Q: The target is a DUF5318 domain-containing protein from Corynebacterium, possibly a single domain of it.

Target sequence: MVEFQGQISHRFARAKTLAAWRANKVKQDTICDADSLLLAAAKFHGVPASTPCPICNKTNLREVLWVYGDELKRAAGSARSLTEIEQFAAAGLTFTVHRVEVCTNCKWNYLLMTAIAAPSYKSDT

Starting minibinder: QSLVDRYRRRREAAPGMRDVGRLRRLLAEFIAEADSAEDREDLESEFLAYGFKLMMKDPANREAFLQ

Predicted complex (target, then binder):
């Protein structure tokens, strides 16, 4: 059982970044810069979203859950399914989860949400 | 010119602003100058957009960004 703590939505930050791009204050190549690791994670481990890419409008975005934390050891810095995240939390680990959207066509990418995944203490039955 | 535009230019002018810790210190400087919640939110948005990309490109930035 996993508990998500301290969820922070970054959707306001996303909207402001896109507004800046539309106003020509931010160049496209500085925001469409997903690296090969993030693109591979989106292609092979991502979940398709119904939202079209806000930059190129040529494909729908993919979303990945990226995990970090010293307790994860070798799993840190990798894309994981929700099931795997639940398994890590059930093993007693506490770690950061990033929900990230990625365009596999133009390389737009954005951090949508940050949360802490932790064991559920309400399941002390 | 907006406070966020000034923040961006300071960030771009500084060699070595690929360190999220330094980026946070620059953010704090501009947050102290901000007079409104909107300005603070705009600065935080700009930090998040740039800092996330630094973290993804260099794992050494991970701890500093995740604070």
């Amino acid at each position: 059982m996993v508990e998500f703590q301290g969820q922070i939505s970054h959707r306001f930050a996303r909207a402001k970044t896109l507004a800046a791009w539309r106003a020509n204050k931010v160049k496209q190549d500085t925001i469409c810069d997903a690296d090969s690791l993030l693109l591979a994670a989106a292609k092979f481990h991502g979940v398709p979203a119904s939202t079209p890419c806000p930059i190129c409008n040529k494909t729908n975005l993919r979303e990945v859950l990226w995990v970090y934390g010293d307790e994860l050891k070798r799993a840190a810095g990798s894309a994981r399914s929700l099931t795997e995240i639940e398994q890590f939390a059930a093993a007693g680990l506490t770690f950061t989860v990033h929900r990230v959207e990625v365009c596999t066509n133009c390389k737009w990418n954005y951090l949508l949400m940050t949360a802490i995944a932790a064991p559920s203490y309400k399941s002390d039955t | 010119q907006s406070l966020v535009d000034r923040y961006r230019r300071r960030r771009e002018a500084a060699p070595g602003m690929r360190d999220v810790g330094r980026l946070r210190r620059l953010l704090a400087e501009f947050i102290a100058e901000a007079d409104s919640a909107e300005d603070r939110e705009d600065l935080e948005s700009e930090f998040l957009a740039y800092g996330f990309k630094l973290m993804m490109k260099d794992p050494a930035n991970r701890e500093a960004f995740l604070q």

A: All structures and binding effects here are model predictions, not experimental findings.

Q: What do the binder swaps R8->Q in helix 1 and K53->Y in helix 3 do?

A: They are predicted to diminish binding. Both remove a positive charge, but neither this design nor the start has a reliable placement on the target, so contacts cannot explain why. The start remains the parent, the design that further swaps build on.

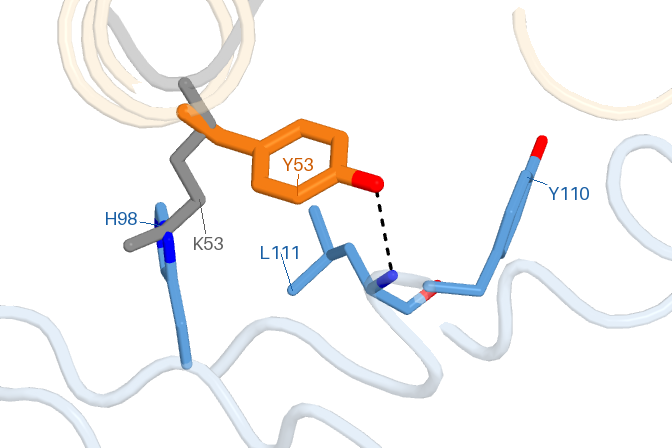
K53->Y near target H98, Y110 and L111, with the old binder overlaid on the new pose; close-ups show old side chains in gray, new ones in orange and target residues in blue. Only one of the repeated predictions is pictured each time, with dashes for its possible hydrogen bonds; a bond that most other predictions lack is treated as absent in the text.

Q: What about V20->I in helix 2, D35->G in a loop and Y50->F in helix 3?

A: Predicted affinity is essentially unchanged. The binding position is still uncertain, and the parent stays.

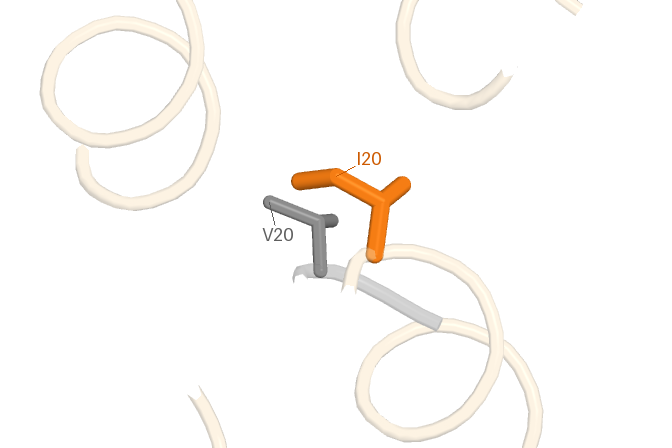
V20->I, with no target residue near enough to draw.

Q: And R8->V with K53->N and K57->H, both in helix 3?

A: This design is expected to be a weaker binder and is dropped. It also sheds positive charge, but there is no dependable interface to interpret.

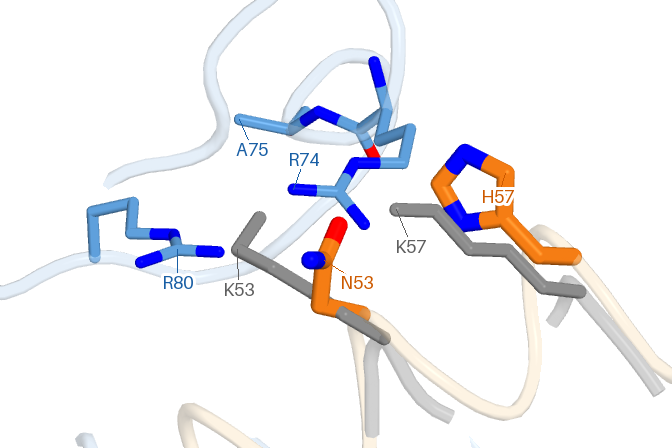
K53->N and K57->H near target R74, A75 and R80, with the old binder overlaid on the new pose.

Q: How do D42->N, A49->F and K53->E, all in helix 3, fare?

A: They are predicted to weaken binding, with the placement still unresolved, so the parent stays. Each design replacing K53 has fallen back, hinting that the lysine is useful, though it never changes alone.

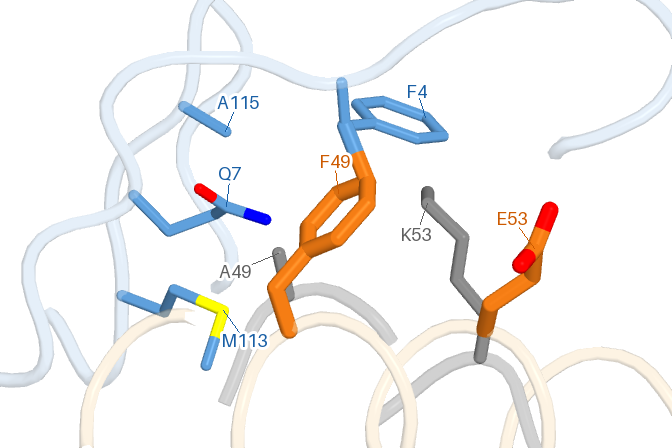
K53->E and A49->F near target F4, Q7, M113 and A115, with the old binder overlaid on the new pose.

Q: What happens with A49->T and, in helix 4, L66->Q?

A: The pair is predicted to boost binding greatly, and this design becomes the parent. A well-defined binding position appears, with binder T49 nestled against target H10, Y110 and L111, and binder Q66 against target Y68. Threonine offers a methyl and a hydroxyl in a compact shape, which may suit that partly polar patch. Either swap could be responsible.

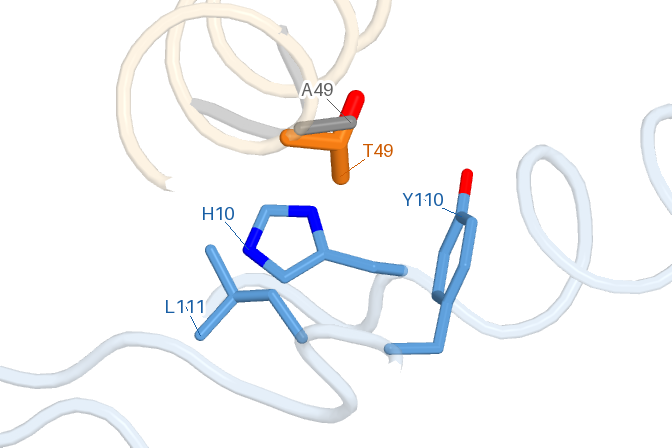
A49->T beside target H10, Y110 and L111, with the old binder overlaid on the new pose.

Q: What about N61->Q, R62->Q and F65->Y, all in helix 4?

A: Predicted affinity is higher, and all three carry into the new parent. Binder Y65 keeps phenylalanine's contact with target H98 and adds a hydrogen bond, which its hydroxyl makes possible. Binder Q62 rests on target Y68 and A76, whereas arginine only grazed target L37. Position 61 makes no lasting contact either way.

Binder F52 also gains target Y68, while binder Q66 leaves that ring to hydrogen-bond with the target's G69 backbone. The benefit may be shared among these changes.

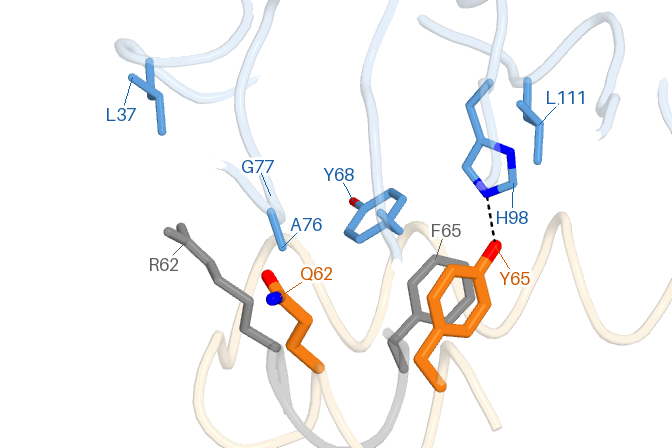
F65->Y and R62->Q among target L37, Y68, A76, G77, H98 and L111.

Q: What follows from T49->N with Y65->I?

A: A much weaker binder is expected, so the parent stays. Binder N49 keeps target Y110 and hydrogen-bonds to the target's L111 backbone, but loses target H10. Isoleucine at 65, lacking ring and hydroxyl, lets go of target H98. The binder shifts, and its D5 and R8 lose target K16. New contacts from binder E38 and D42 to that lysine apparently do not compensate.

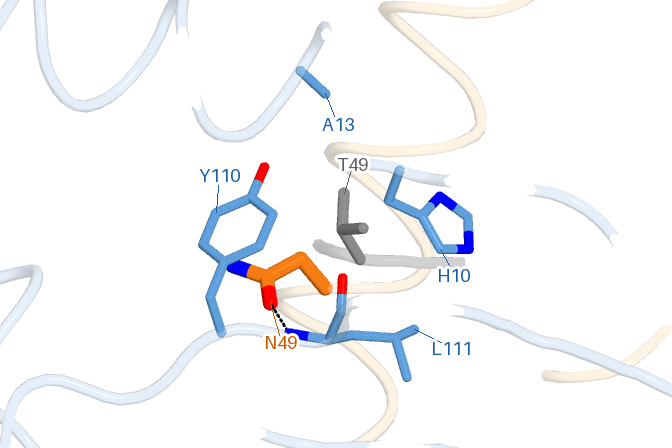
T49->N beside target H10, A13, Y110 and L111.

Q: And F52->A in helix 3, with K53->Q and Y65->F?

A: These are predicted to weaken binding sharply, and are discarded. The design no longer docks convincingly. In the parent, binder F52 sits among target W66, Y68, H98 and V100, a largely aromatic pocket that alanine is too small to fill. Binder K53 forms a salt bridge with target D33, which neutral glutamine cannot, and hydrogen-bonds to target N109. The hydroxyl at 65 goes too, so the blame cannot be divided.

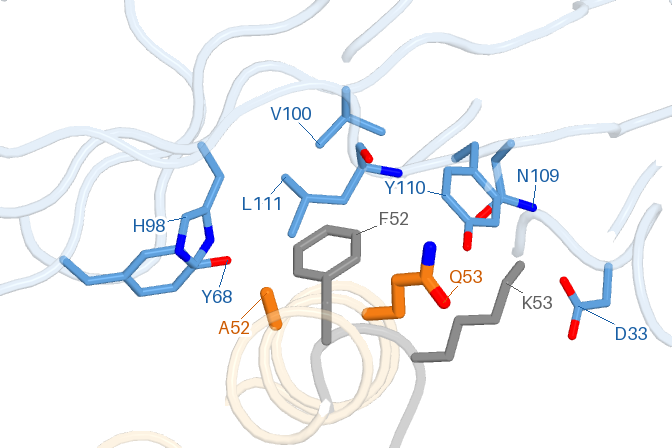
F52->A and K53->Q with target D33, Y68, H98, V100, N109, Y110 and L111.

Q: What do E46->D and L48->A in helix 3 do?

A: Predicted affinity is lower, and the parent stands. Both side chains get shorter. Binder D46 no longer reaches target A13, and A48 only brushes target H10 and L111, where leucine lay against target H10 and T114. Binder D5 and R8 also lose target K16. Reduced packing plausibly outweighs the contacts gained, which include a salt bridge from binder D42 to that lysine.

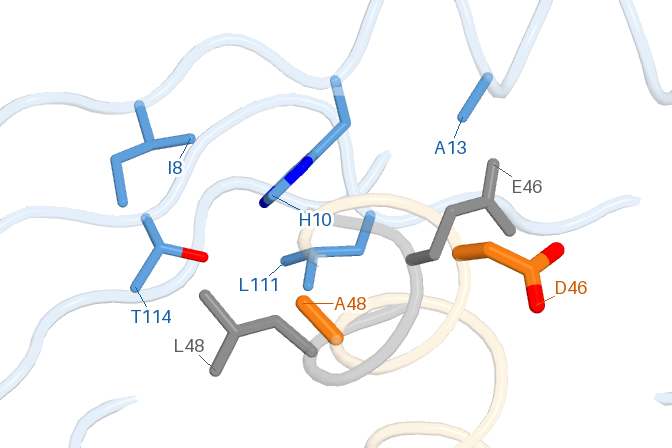
L48->A and E46->D near target I8, H10, A13, L111 and T114.

Q: How about S45->V, L48->D and T49->Q, close together in helix 3?

A: They are predicted to diminish binding and are not kept. All three face target H10 in the parent. Binder V45 still touches it but cannot make serine's hydrogen bond, while D48 keeps only target T114 and puts a charge where leucine was. Binder Q49 hydrogen-bonds to target H10 and the L111 backbone, yet extra hydrogen bonds need not pay for lost nonpolar packing. Binder F52 also loses target W66.

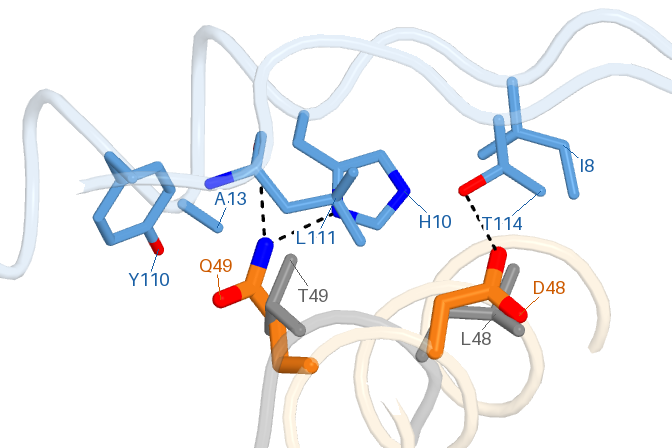
T49->Q and L48->D near target I8, H10, A13, Y110, L111 and T114.

Q: What if L48->D comes with S45->Y instead?

A: Predicted affinity is far lower, and the parent is retained. No trustworthy placement remains. The previous design stayed docked with D48, so bulky tyrosine may crowd the space beside target H10, although the designs also differ at binder position 49.

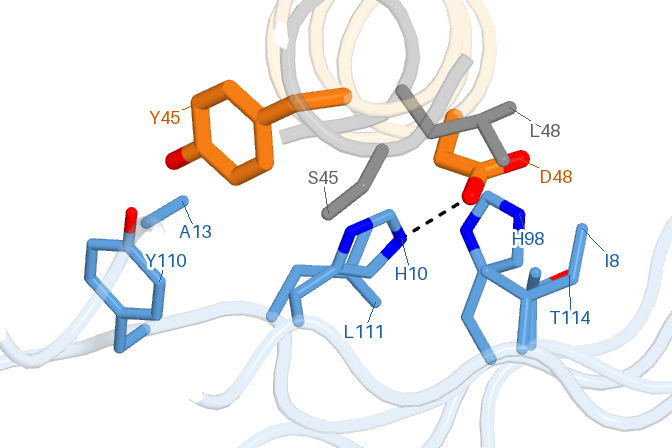
L48->D and S45->Y with target I8, H10, A13, H98, Y110, L111 and T114.

Q: What about D42->N, Y50->F and, in helix 4, A60->S?

A: Predicted binding holds about level, so the parent stays. Binder position 42 only skims target F12 with either side chain, and positions 50 and 60 have no persistent target contact. That fits mild swaps outside the core of the interface.

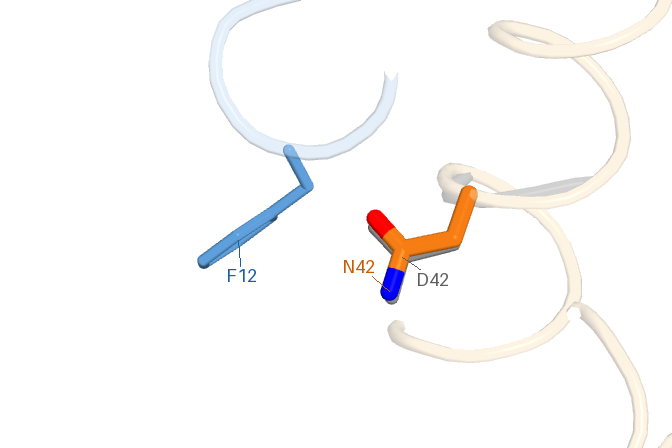
D42->N beside target F12.

Q: And V4->N in helix 1, with D42->A and E46->R?

A: This is expected to be a far weaker binder and is set aside. Binder position 42 loses its light touch on target F12, position 46 loses target A13, and position 4 has no stable contact before or after. Elsewhere, binder R8 leaves target K16, and binder K53 and Q66 lose hydrogen bonds to the target backbone. Trading two acids for alanine and arginine might be unfavorable near target K16, but the direct contacts hardly explain so large a drop.

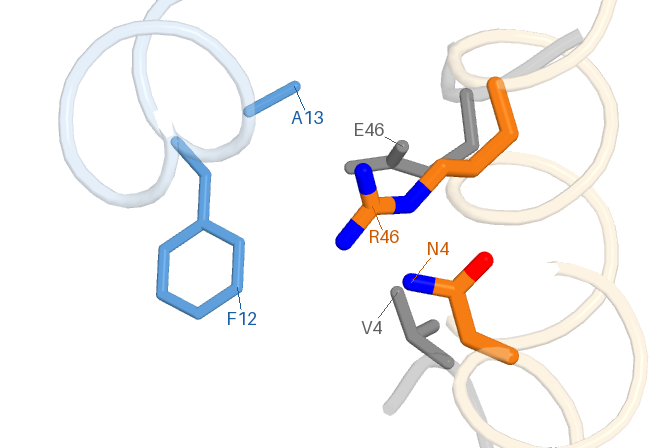
E46->R and V4->N near target F12 and A13.

Q: What happens with T49->L and F52->W?

A: They are predicted to weaken binding greatly, leaving the parent in place. Binder L49 touches the same target residues as threonine. Binder W52 keeps target H98 and V100 but exchanges target W66 and Y68 for L38 and L111. Helix 1 loses its contacts from D5 and R8 to target K16. The larger side chains may keep the binder from seating as before.

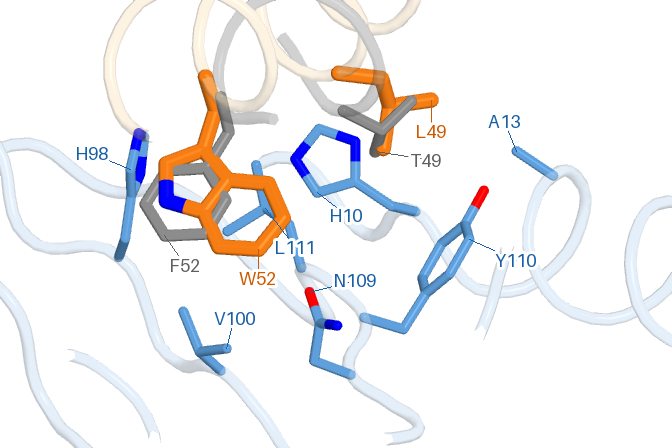
F52->W and T49->L among target H10, A13, H98, V100, N109, Y110 and L111.

Q: How does D42->N fare with Y7->F in helix 1 and A14->L in the following loop?

A: The set is predicted to strengthen binding, and this design becomes the parent. Binder F7 and L14 make no sustained target contact, like the residues they replace, and N42 still only skims target F12. The new contact is a hydrogen bond from binder R8 to the target's A13 backbone. D42->N was part of a neutral design earlier, so the other swaps may help position helix 1, but that is an inference.

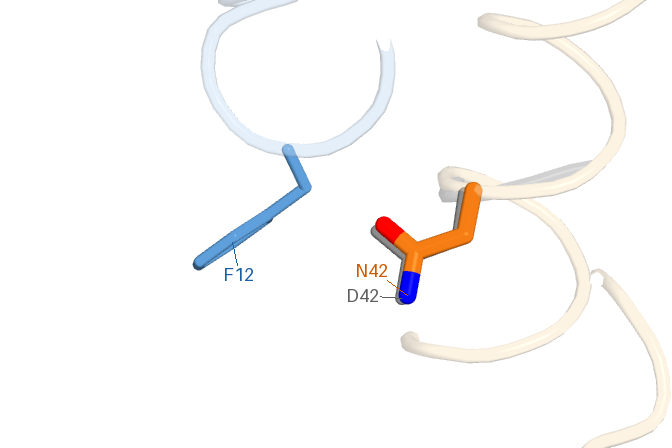
D42->N next to target F12.

Q: What about R8->K, with E41->R and K57->R in helix 3?

A: A weaker binder is expected, and the parent stays. Binder R8 lies along target K16 and hydrogen-bonds to target T17 and the A13 backbone. Lysine loses those contacts and brings its charge close to target K16, probably a repulsion without compensation. Binder V4 loses that residue too. Binder R57 keeps the salt bridge to target D33 but not the snug contact, and position 41 only grazes target I8 either way.

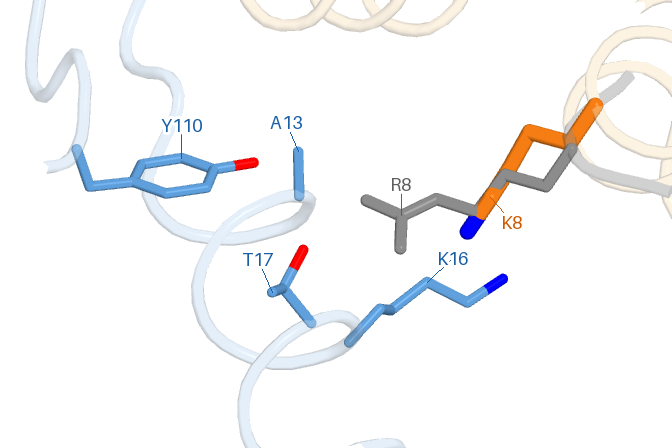
R8->K near target A13, K16, T17 and Y110.

Q: And E46->L, T49->M and Y65->F?

A: They are predicted to diminish binding heavily and are dropped. The binder moves. Its L46 meets target T30, where glutamate brushed target A13 and K16. Its M49 gives up target H10 for N109, and its F65 loses target H98. Helix 1 slides from target A13 and K16 toward V26, K27 and T30. As with N49 and I65, the shift accompanies losses at both target histidines, suggesting that they help anchor the binder.

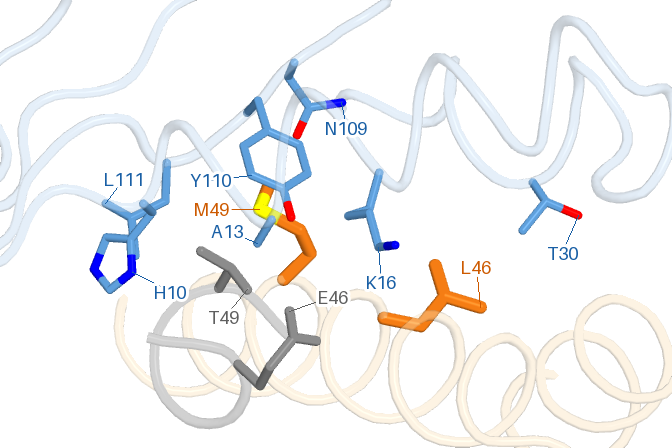
T49->M and E46->L with target H10, A13, K16, T30, N109, Y110 and L111.

Q: What does R8->D do alongside Y65->F?

A: Predicted affinity is lower, so the parent stays. Binder D8 forms a salt bridge with target K16 but gives up arginine's hydrogen bonds to target A13 and T17. Binder F65 touches target H98 without the hydrogen bond, and binder Q66 loses its bond to target D70. Matching the lysine's charge apparently does not offset these losses.

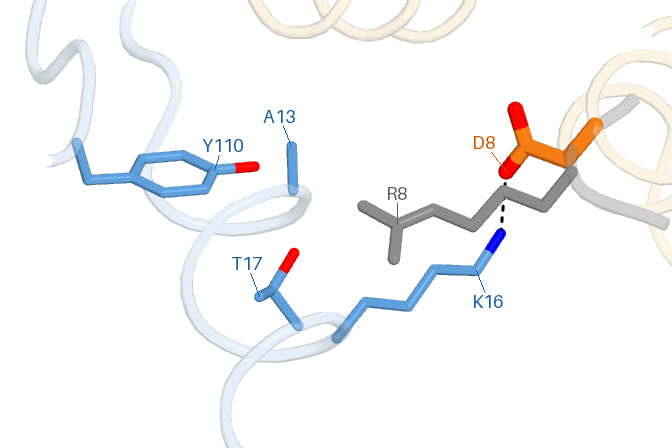
R8->D near target A13, K16, T17 and Y110.

Q: Which design comes out best overall?

A: The one carrying Y7->F, A14->L, D42->N, A49->T, N61->Q, R62->Q, F65->Y and L66->Q. It is expected to be a far stronger binder than the start, with a confidently modelled interface.

Final sequence: QSLVDRFRRRREALPGMRDVGRLRRLLAEFIAEADSAEDRENLESEFLTYGFKLMMKDPAQQEAYQQ

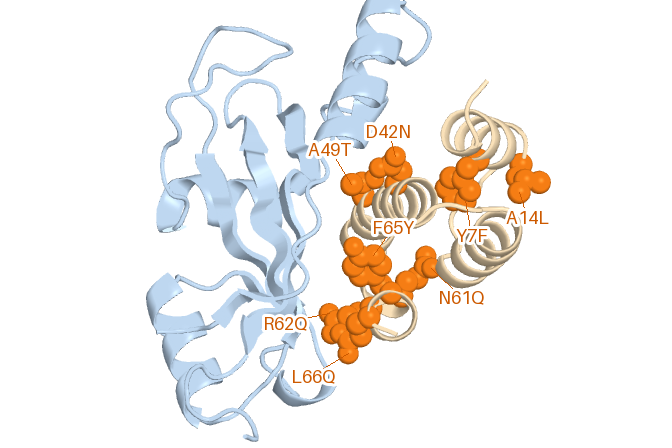
The final complex, with the target pale blue, the binder pale orange and side chains that differ from the start as orange spheres.

Q: What does this target want from a binder?

A: Since the swaps come in groups, single-position preferences are inferred. The predictions favor a helix 3 with small, hydrogen-bonding S45, nonpolar L48 and compact T49 around target H10. They favor phenylalanine at 52 in the pocket of target W66, Y68, H98 and V100, with binder M55 and M56 covering its aromatic rim, and positive K53 and K57 facing target D33.

In helix 4, they favor tyrosine at 65 to hydrogen-bond with target H98, and glutamines at 62 and 66 along target Y68 to D70. In helix 1, they favor V4 and acidic D5 against target K16, and arginine at 8 to hydrogen-bond with target A13 and T17.

The predictions disfavor designs that enlarge binder positions 45 or 49, shrink or charge 48, resize 52, remove the charge at 53 or the hydroxyl at 65, or replace R8 or E46.